Biochemist: The target is a Roadblock/LAMTOR2 domain-containing protein from a Thorarchaeota archaeon: MEEERMTYKLAELESILRDLTQKCDLESSAIVTTRGQMVCSSLSLSTTEKAISAMAASIQSIGVRVGKELGAGMPEVIIIDGAEKTVILTGFGSMILIGTAPVNSGIALIKFELVRAVERIKKVLNE

The starting design is a 79-residue minibinder: SKELVEYAISILEDVDEPPEELEINFIAAMGAIKRYLESEGPEDEGFKKIYRLLEENFSDDDESRERALEVLRKFLEQQ

Computed backbone of the complex, before any changes:
């Protein structure tokens, strides 16, 4: 039973990322830890797996500090609105969900679906 | 490459004491081994055996973590 739960959990996390990627037409998405470790990804982040994981952790940490200093509270979503693509990141517990999307993607839809994906991930991990 | 196996080991060794941290670390290590198997192809029976052994020893306690580490370390020694 416990063995089936752990195998199921990894597969469920991967399924959640695939669903998110399809709904939002993402180029890539990943779940990483706040310690900078890759858990899984829906599309290849290729040779930057360790670097992306570490950078996501750093961005989340700095975002938390900025939010505290400026009275915004805990960040719900951090967005890098770049000229060539958009990076969207949300932290929850010891984990971070990060995604990349083409320029002019529907940010509101992506933000909404990221929050929903986080709730699904929390349910998988809290079984 | 065995770099992902070494990465999985580093994930399991770098675990906090809270039980939910152990579960996340096991899932991340399994993810790394799965990505390794995908990169080496489906015919590498040695690495499929490791993934299966990790699944069989996969629990969110220290004893299961130590068994998983032993399996991975022995695999690397045989390479």
């Amino acid at each position: 039973m416990e063995e089936e739960r752990m195998t199921y959990k990894l597969a469920e996390l991967e399924s959640i990322l695939r669903d998110l990627t399809q709904k939002c037409d993402l180029e890539s998405s990943a779940i990483v830890t706040t310690r900078g470790q890759m858990v899984c990804s829906s599309l290849s982040l290729s040779t930057t797996e360790k670097a992306i994981s570490a950078m996501a952790a750093s961005i989340q940490s700095i975002g938390v500090r900025v939010g505290k200093e400026l009275g915004a509270g805990m960040p719900e979503v951090i967005i890098i609105d770049g000229a060539e693509k958009t990076v969207i990141l949300t932290g929850f517990g010891s984990m971070i969900l990060i995604g990349t999307a083409p320029v002019n993607s529907g940010i509101a839809l992506i933000k909404f679906e990221l929050v929903r994906a986080v709730e699904r991930i929390k349910k998988v991990l809290n079984e | 490459s065995k770099e992902l196996v070494e990465y999985a080991i580093s994930i399991l060794e770098d675990v906090d004491e809270p039980p939910e941290e152990l579960e996340i670390n096991f899932i991340a290590a399994m993810g790394a081994i799965k990505r390794y198997l995908e990169s080496e192809g489906p015919e590498d029976e040695g690495f499929k055996k490791i993934y299966r052994l990790l699944e069989e020893n996969f629990s969110d306690d220290d004893e299961s973590r130590e068994r998983a580490l032993e399996v991975l370390r022995k695999f690397l020694e045989q390479q």

Where do they meet?

Structural biologist: The binder's first helix lies against target Arg35, Gln37 and Lys50. Its second covers target Leu10, Val39 and Met95, with salt bridges around them, and its third reaches target Met6 and Thr7. All structures and outcomes here are computed predictions, not measurements.

Biochemist: Does replacing binder Glu21 with Asp and Glu66 with Leu leave binding unchanged?

Structural biologist: No, predicted binding goes up. The shorter loop residue 21 loses its hydrogen bond to target Ser94, position 66 in helix 4 stays off the interface, and binder Lys34 gains contact with target Leu10. Neither replacement clearly explains the gain. Both enter the baseline, the best design so far, on which each new variant builds.

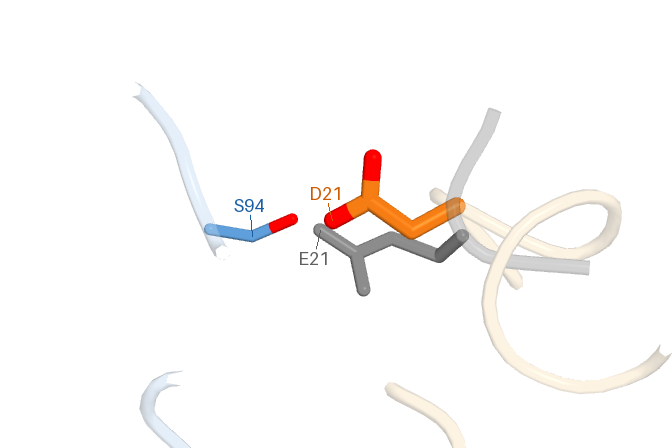
Glu21 to Asp beside target Ser94, with the old side chain gray, the new one orange and target residues blue. The close-ups each come from a single predicted structure, whose polar contacts are dashed; the text counts only contacts that most of the models share.

Biochemist: Say we engineer Asp14 to Glu and Phe58 to Gly into the binder. Gain, loss, or no real change?

Structural biologist: A predicted loss, with no reliable placement of the binder. Asp14 in helix 1 bonds to target Arg35 and Gln37, while Phe58 in helix 3 rests on target Met6. Lengthening one or stripping the other could be responsible.

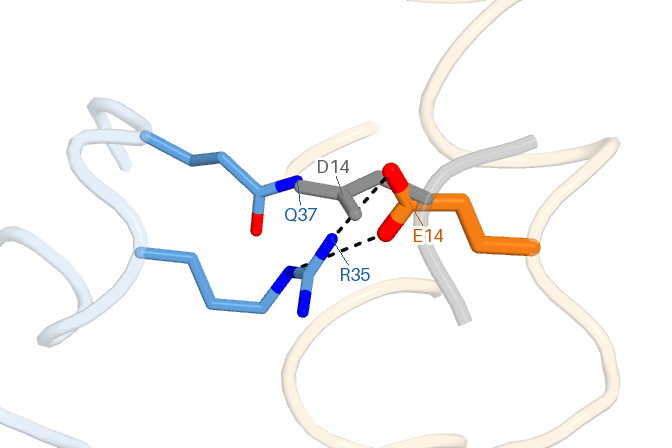
Asp14 to Glu beside target Arg35 and Gln37.

Biochemist: Would you keep or drop a variant with Asp21 to Tyr and Leu54 to Phe?

Structural biologist: Drop it; modelled binding suffers. The tyrosine reaches target Thr34, Arg35 and Ser94, while position 54 in helix 3 makes no lasting contact. However, binder Asp14 and Asp16 lose bonds to target Gln37 and Arg35 respectively, which may outweigh the additions.

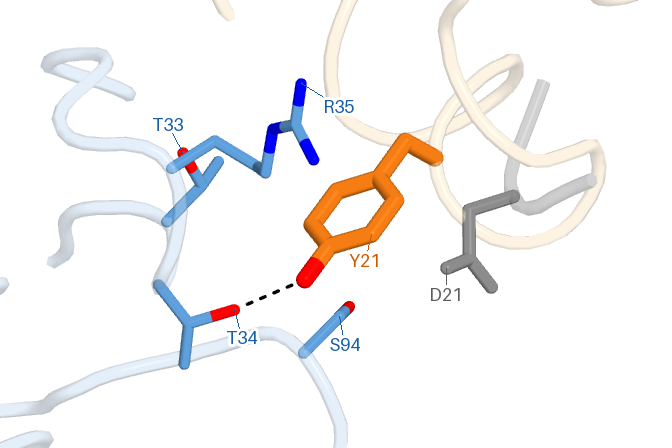
Asp21 to Tyr among target Thr33, Thr34, Arg35 and Ser94.

Biochemist: Does Val15 to Asp disrupt association with the target?

Structural biologist: Yes, predicted association weakens. This helix 1 valine only grazes target Arg35, and aspartate finds no steady partner. The same bonds from binder Asp14 and Asp16 disappear, so another acid between them may unsettle the segment.

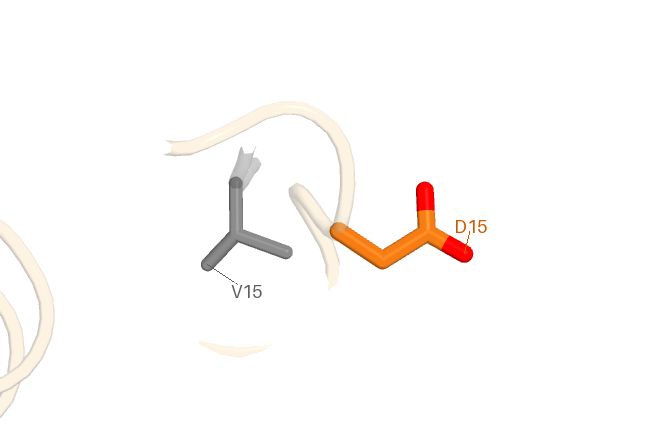
Val15 to Asp, with no target residue close enough to draw.

Biochemist: Can you tell me whether Phe26 to Leu improves or worsens binding?

Structural biologist: It greatly worsens predicted binding. The helix 2 ring lies against target Met6 and might also brace the binder's fold, but the variant's placement is too uncertain to establish a cause.

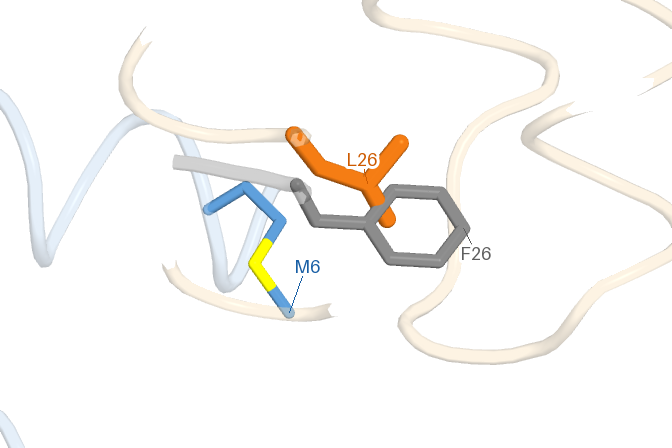
Phe26 to Leu beside target Met6.

Biochemist: Does Phe58 to Glu leave binding unchanged?

Structural biologist: No, computed binding goes up, and Glu58 joins the baseline. It preserves contact with target Met6 and adds hydrogen bonds to the backbone of Met6 and Thr7. A carboxylate can accept bonds from a loop's exposed amides, which probably gives it the advantage.

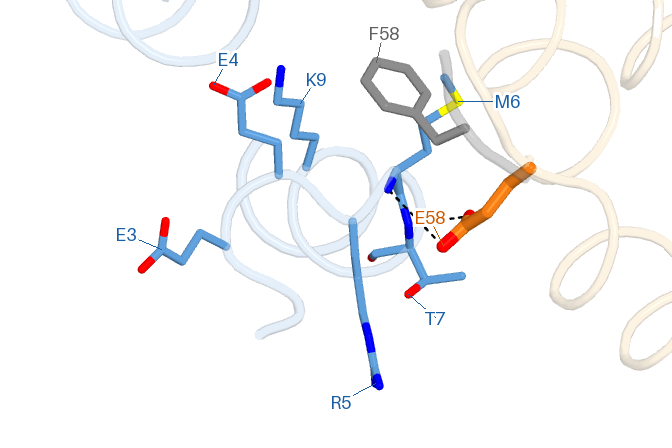
Phe58 to Glu near target Met6, Thr7 and Lys9.

Biochemist: Suppose we introduce Pro18 to His and Glu55 to Gln. Gain, loss, or no real change?

Structural biologist: A predicted gain, and both carry forward. Unlike proline, His18 in the binder's loop lies against target Arg35 and hydrogen-bonds to it. Position 55 in helix 3 moves from target Thr7 to Tyr8. The whole binder shifts, with its Tyr7 and Ser10 now bonding to target Gln37, so the credit cannot be divided.

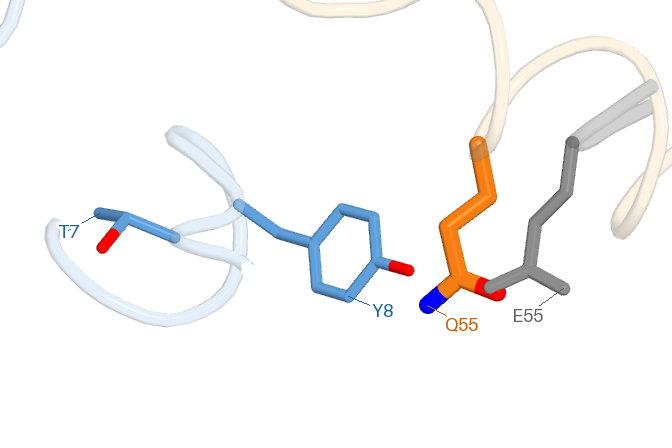
Glu55 to Gln beside target Thr7 and Tyr8.

Biochemist: Would you keep the Glu23 to Leu variant or drop it?

Structural biologist: Keep it as the baseline; predicted binding improves. This helix 2 position gives up a salt bridge to target Lys9 but nestles against Lys9, Leu125 and Glu127. Binder Ile24 and Ile27 also gain contacts with target Leu125 and Leu13 respectively. Nonpolar packing seems worth more here than the charge pair.

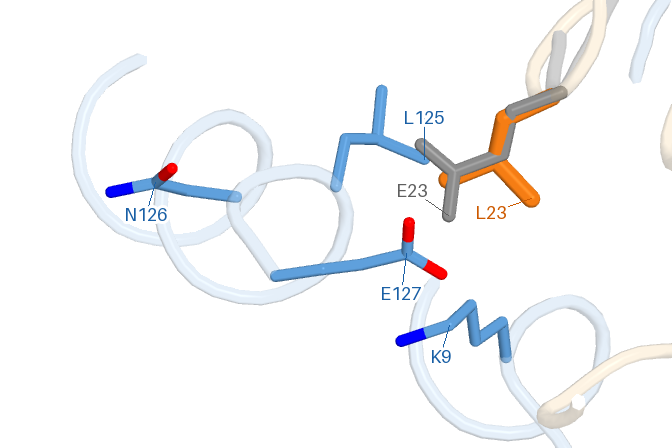
Glu23 to Leu among target Lys9, Leu125 and Glu127.

Biochemist: Do Leu23 to Glu and Glu58 to Gly together disrupt association?

Structural biologist: Yes, modelled association is weaker. The salt bridge to target Lys9 returns, but leucine's broader packing goes. Binder Glu58, by now bonded to the backbone of target Lys9 and Leu10, gives way to a glycine whose backbone bonds to target Met6. Either loss could matter.

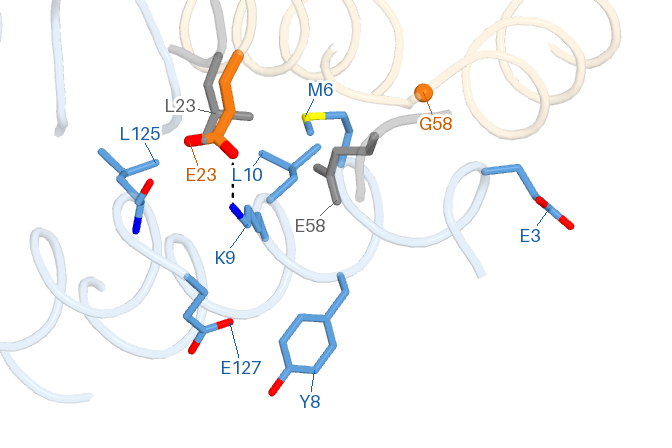
Leu23 to Glu and Glu58 to Gly near target Met6, Lys9, Leu10 and Leu125.

Biochemist: Does Lys34 to His with Arg65 to His improve or worsen binding?

Structural biologist: It worsens predicted binding sharply. In helix 2, His34 touches target Leu10 but offers target Glu14 a hydrogen bond in place of a salt bridge. In helix 4, His65 loses arginine's bridge to target Glu127. Shorter and mostly neutral, histidine probably serves these acids poorly.

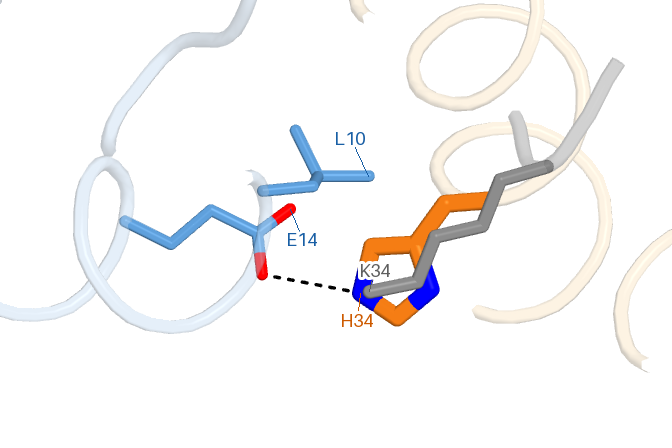
Lys34 to His beside target Leu10 and Glu14.

Biochemist: Does changing Glu58 back to Phe leave binding unchanged?

Structural biologist: No, computed binding falls a long way. The ring settles on target Met6, abandoning Tyr8 and the backbone bonds to Lys9 and Leu10. That suggests this part of the target needs a hydrogen-bond acceptor.

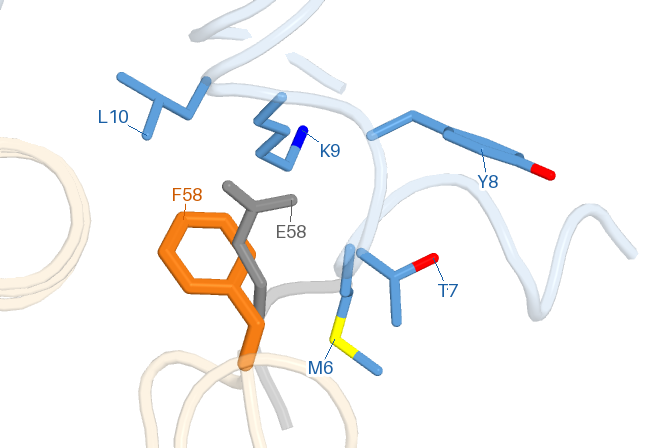
Glu58 to Phe beside target Met6 through Leu10.

Biochemist: Say we make it Glu58 to Met instead. Gain, loss, or no real change?

Structural biologist: A large predicted loss. Methionine still lies against target Tyr8 and Lys9, but the backbone hydrogen bonds vanish. With the packing preserved, this points more directly to the carboxylate.

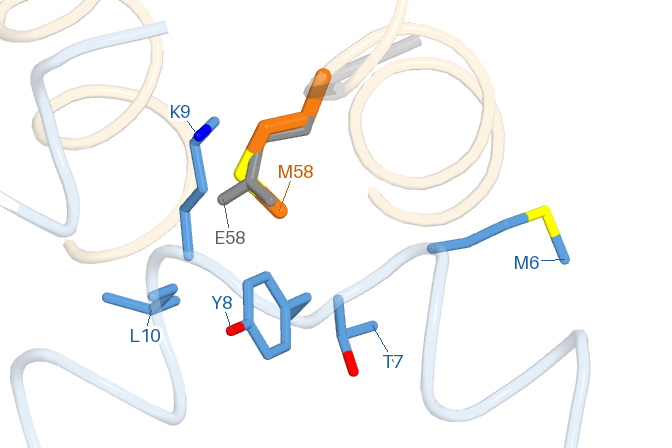
Glu58 to Met beside target Met6 through Leu10.

Biochemist: Would you keep or drop Asp14 to Ser combined with Leu23 to Val?

Structural biologist: Drop it; predicted binding suffers badly. Serine retains a hydrogen bond to target Gln37 but loses the salt bridge to Arg35. Valine touches target Lys9 but no longer reaches Leu125 or Glu127. Lost charge and lost reach may both contribute.

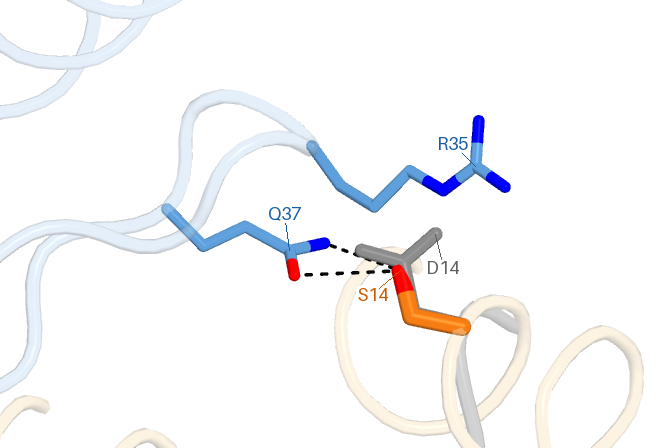
Asp14 to Ser beside target Arg35 and Gln37.

Biochemist: Does Tyr7 to Asn disrupt association?

Structural biologist: No, predicted association strengthens, and Asn7 enters the baseline. The helix 1 tyrosine hydrogen-bonds to target Gln37 and the Met38 backbone, whereas asparagine merely brushes target Gln37 and Lys50. The contacts don't explain this gain.

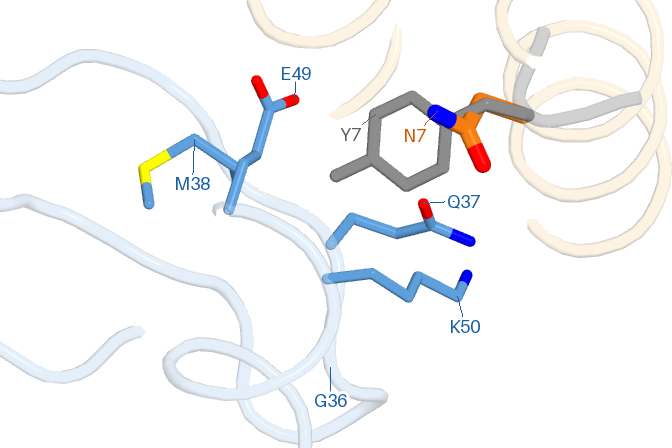
Tyr7 to Asn near target Gln37, Met38 and Lys50.

Biochemist: Can you tell me whether Ala28 to Glu improves or worsens binding?

Structural biologist: It makes modelled binding much worse, and no dependable arrangement emerges. The alanine in helix 2 sits against target Val39, where a long, charged side chain probably cannot fit.

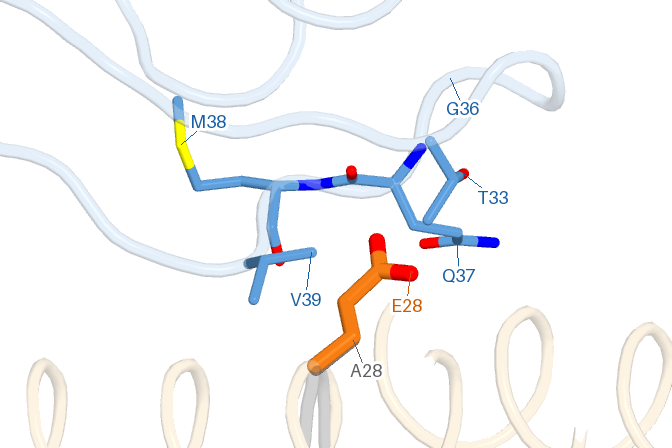
Ala28 to Glu, laid onto the earlier design's pose, near target Gln37, Met38 and Val39.

Biochemist: Do Asp21 to Glu and Glu58 to Gly leave binding unchanged?

Structural biologist: No, predicted binding drops steeply, and the binder shifts. Position 21 trades the hydrogen bond it now makes with target Ser94 for a salt bridge to Arg35. Glycine loses the backbone bonds to target Lys9 and Leu10. That fits the other losses at 58, though Glu21 may contribute.

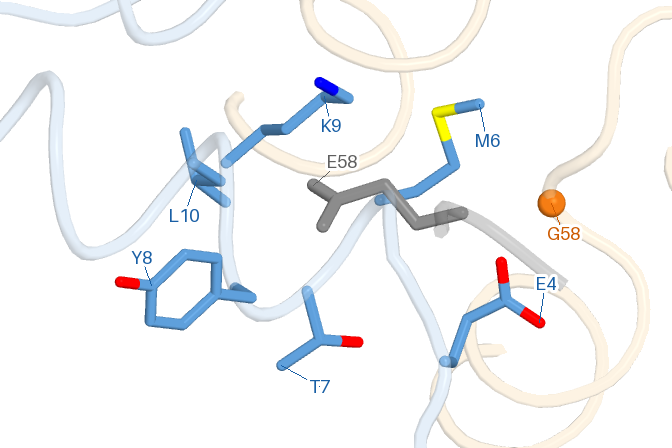
Glu58 to Gly near target Met6, Tyr8, Lys9 and Leu10.

Biochemist: Would you keep or drop Leu23 to Glu on its own?

Structural biologist: Drop it; computed binding suffers. Despite the restored salt bridge to target Lys9, binder Ile24 loses target Leu125 and binder Ile27 loses target Leu13. Leucine apparently helps its neighbors pack.

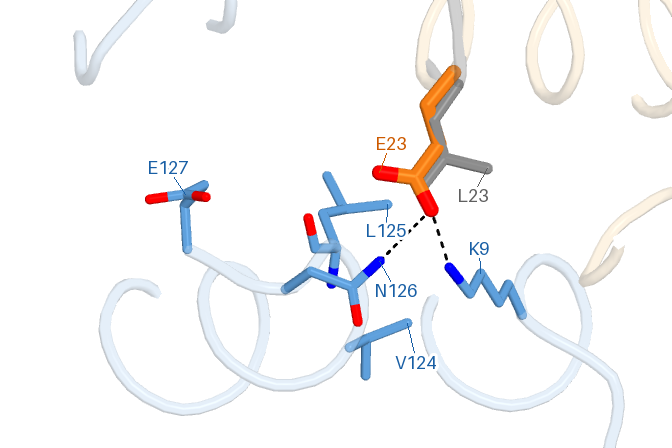
Leu23 to Glu among target Lys9, Leu125 and Glu127.

Biochemist: Which design comes out best overall?

Structural biologist: The one carrying Tyr7 to Asn, Pro18 to His, Glu21 to Asp, Glu23 to Leu, Glu55 to Gln, Phe58 to Glu and Glu66 to Leu. Its predicted binding is far better than the starting design's, with a confidently modelled interface.

Its sequence is: SKELVENAISILEDVDEHPEDLLINFIAAMGAIKRYLESEGPEDEGFKKIYRLLQENESDDDESRLRALEVLRKFLEQQ

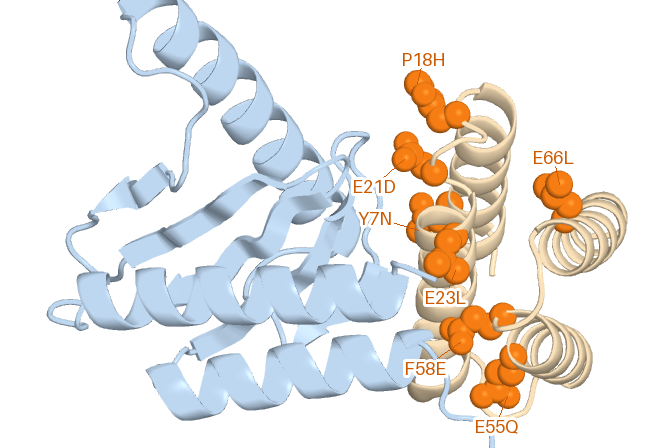
The final complex, with the target pale blue, the binder pale orange and side chains that differ from the start as orange spheres.

Biochemist: So what does this target want from a binder?

Structural biologist: The predictions favor a nonpolar center, with binder Leu23, Ile24, Ile27 and a small Ala28 covering target Leu10, Leu13, Val39, Met95 and Leu125. Beside it, they favor glutamate at 58 to accept hydrogen bonds from the target backbone at Lys9 and Leu10.

Around the rim, binder Asp14, Glu17 and His18 engage target Arg35, while binder Lys34, Arg35 and Arg65 pair with target Glu14, Glu49 and Glu127 respectively, although no variant isolates their contributions.

The predictions argue against acids at binder positions 15, 23 and 28, trimming Phe26 to leucine, exchanging Lys34 and Arg65 together for histidine, and giving up the carboxylate at 58.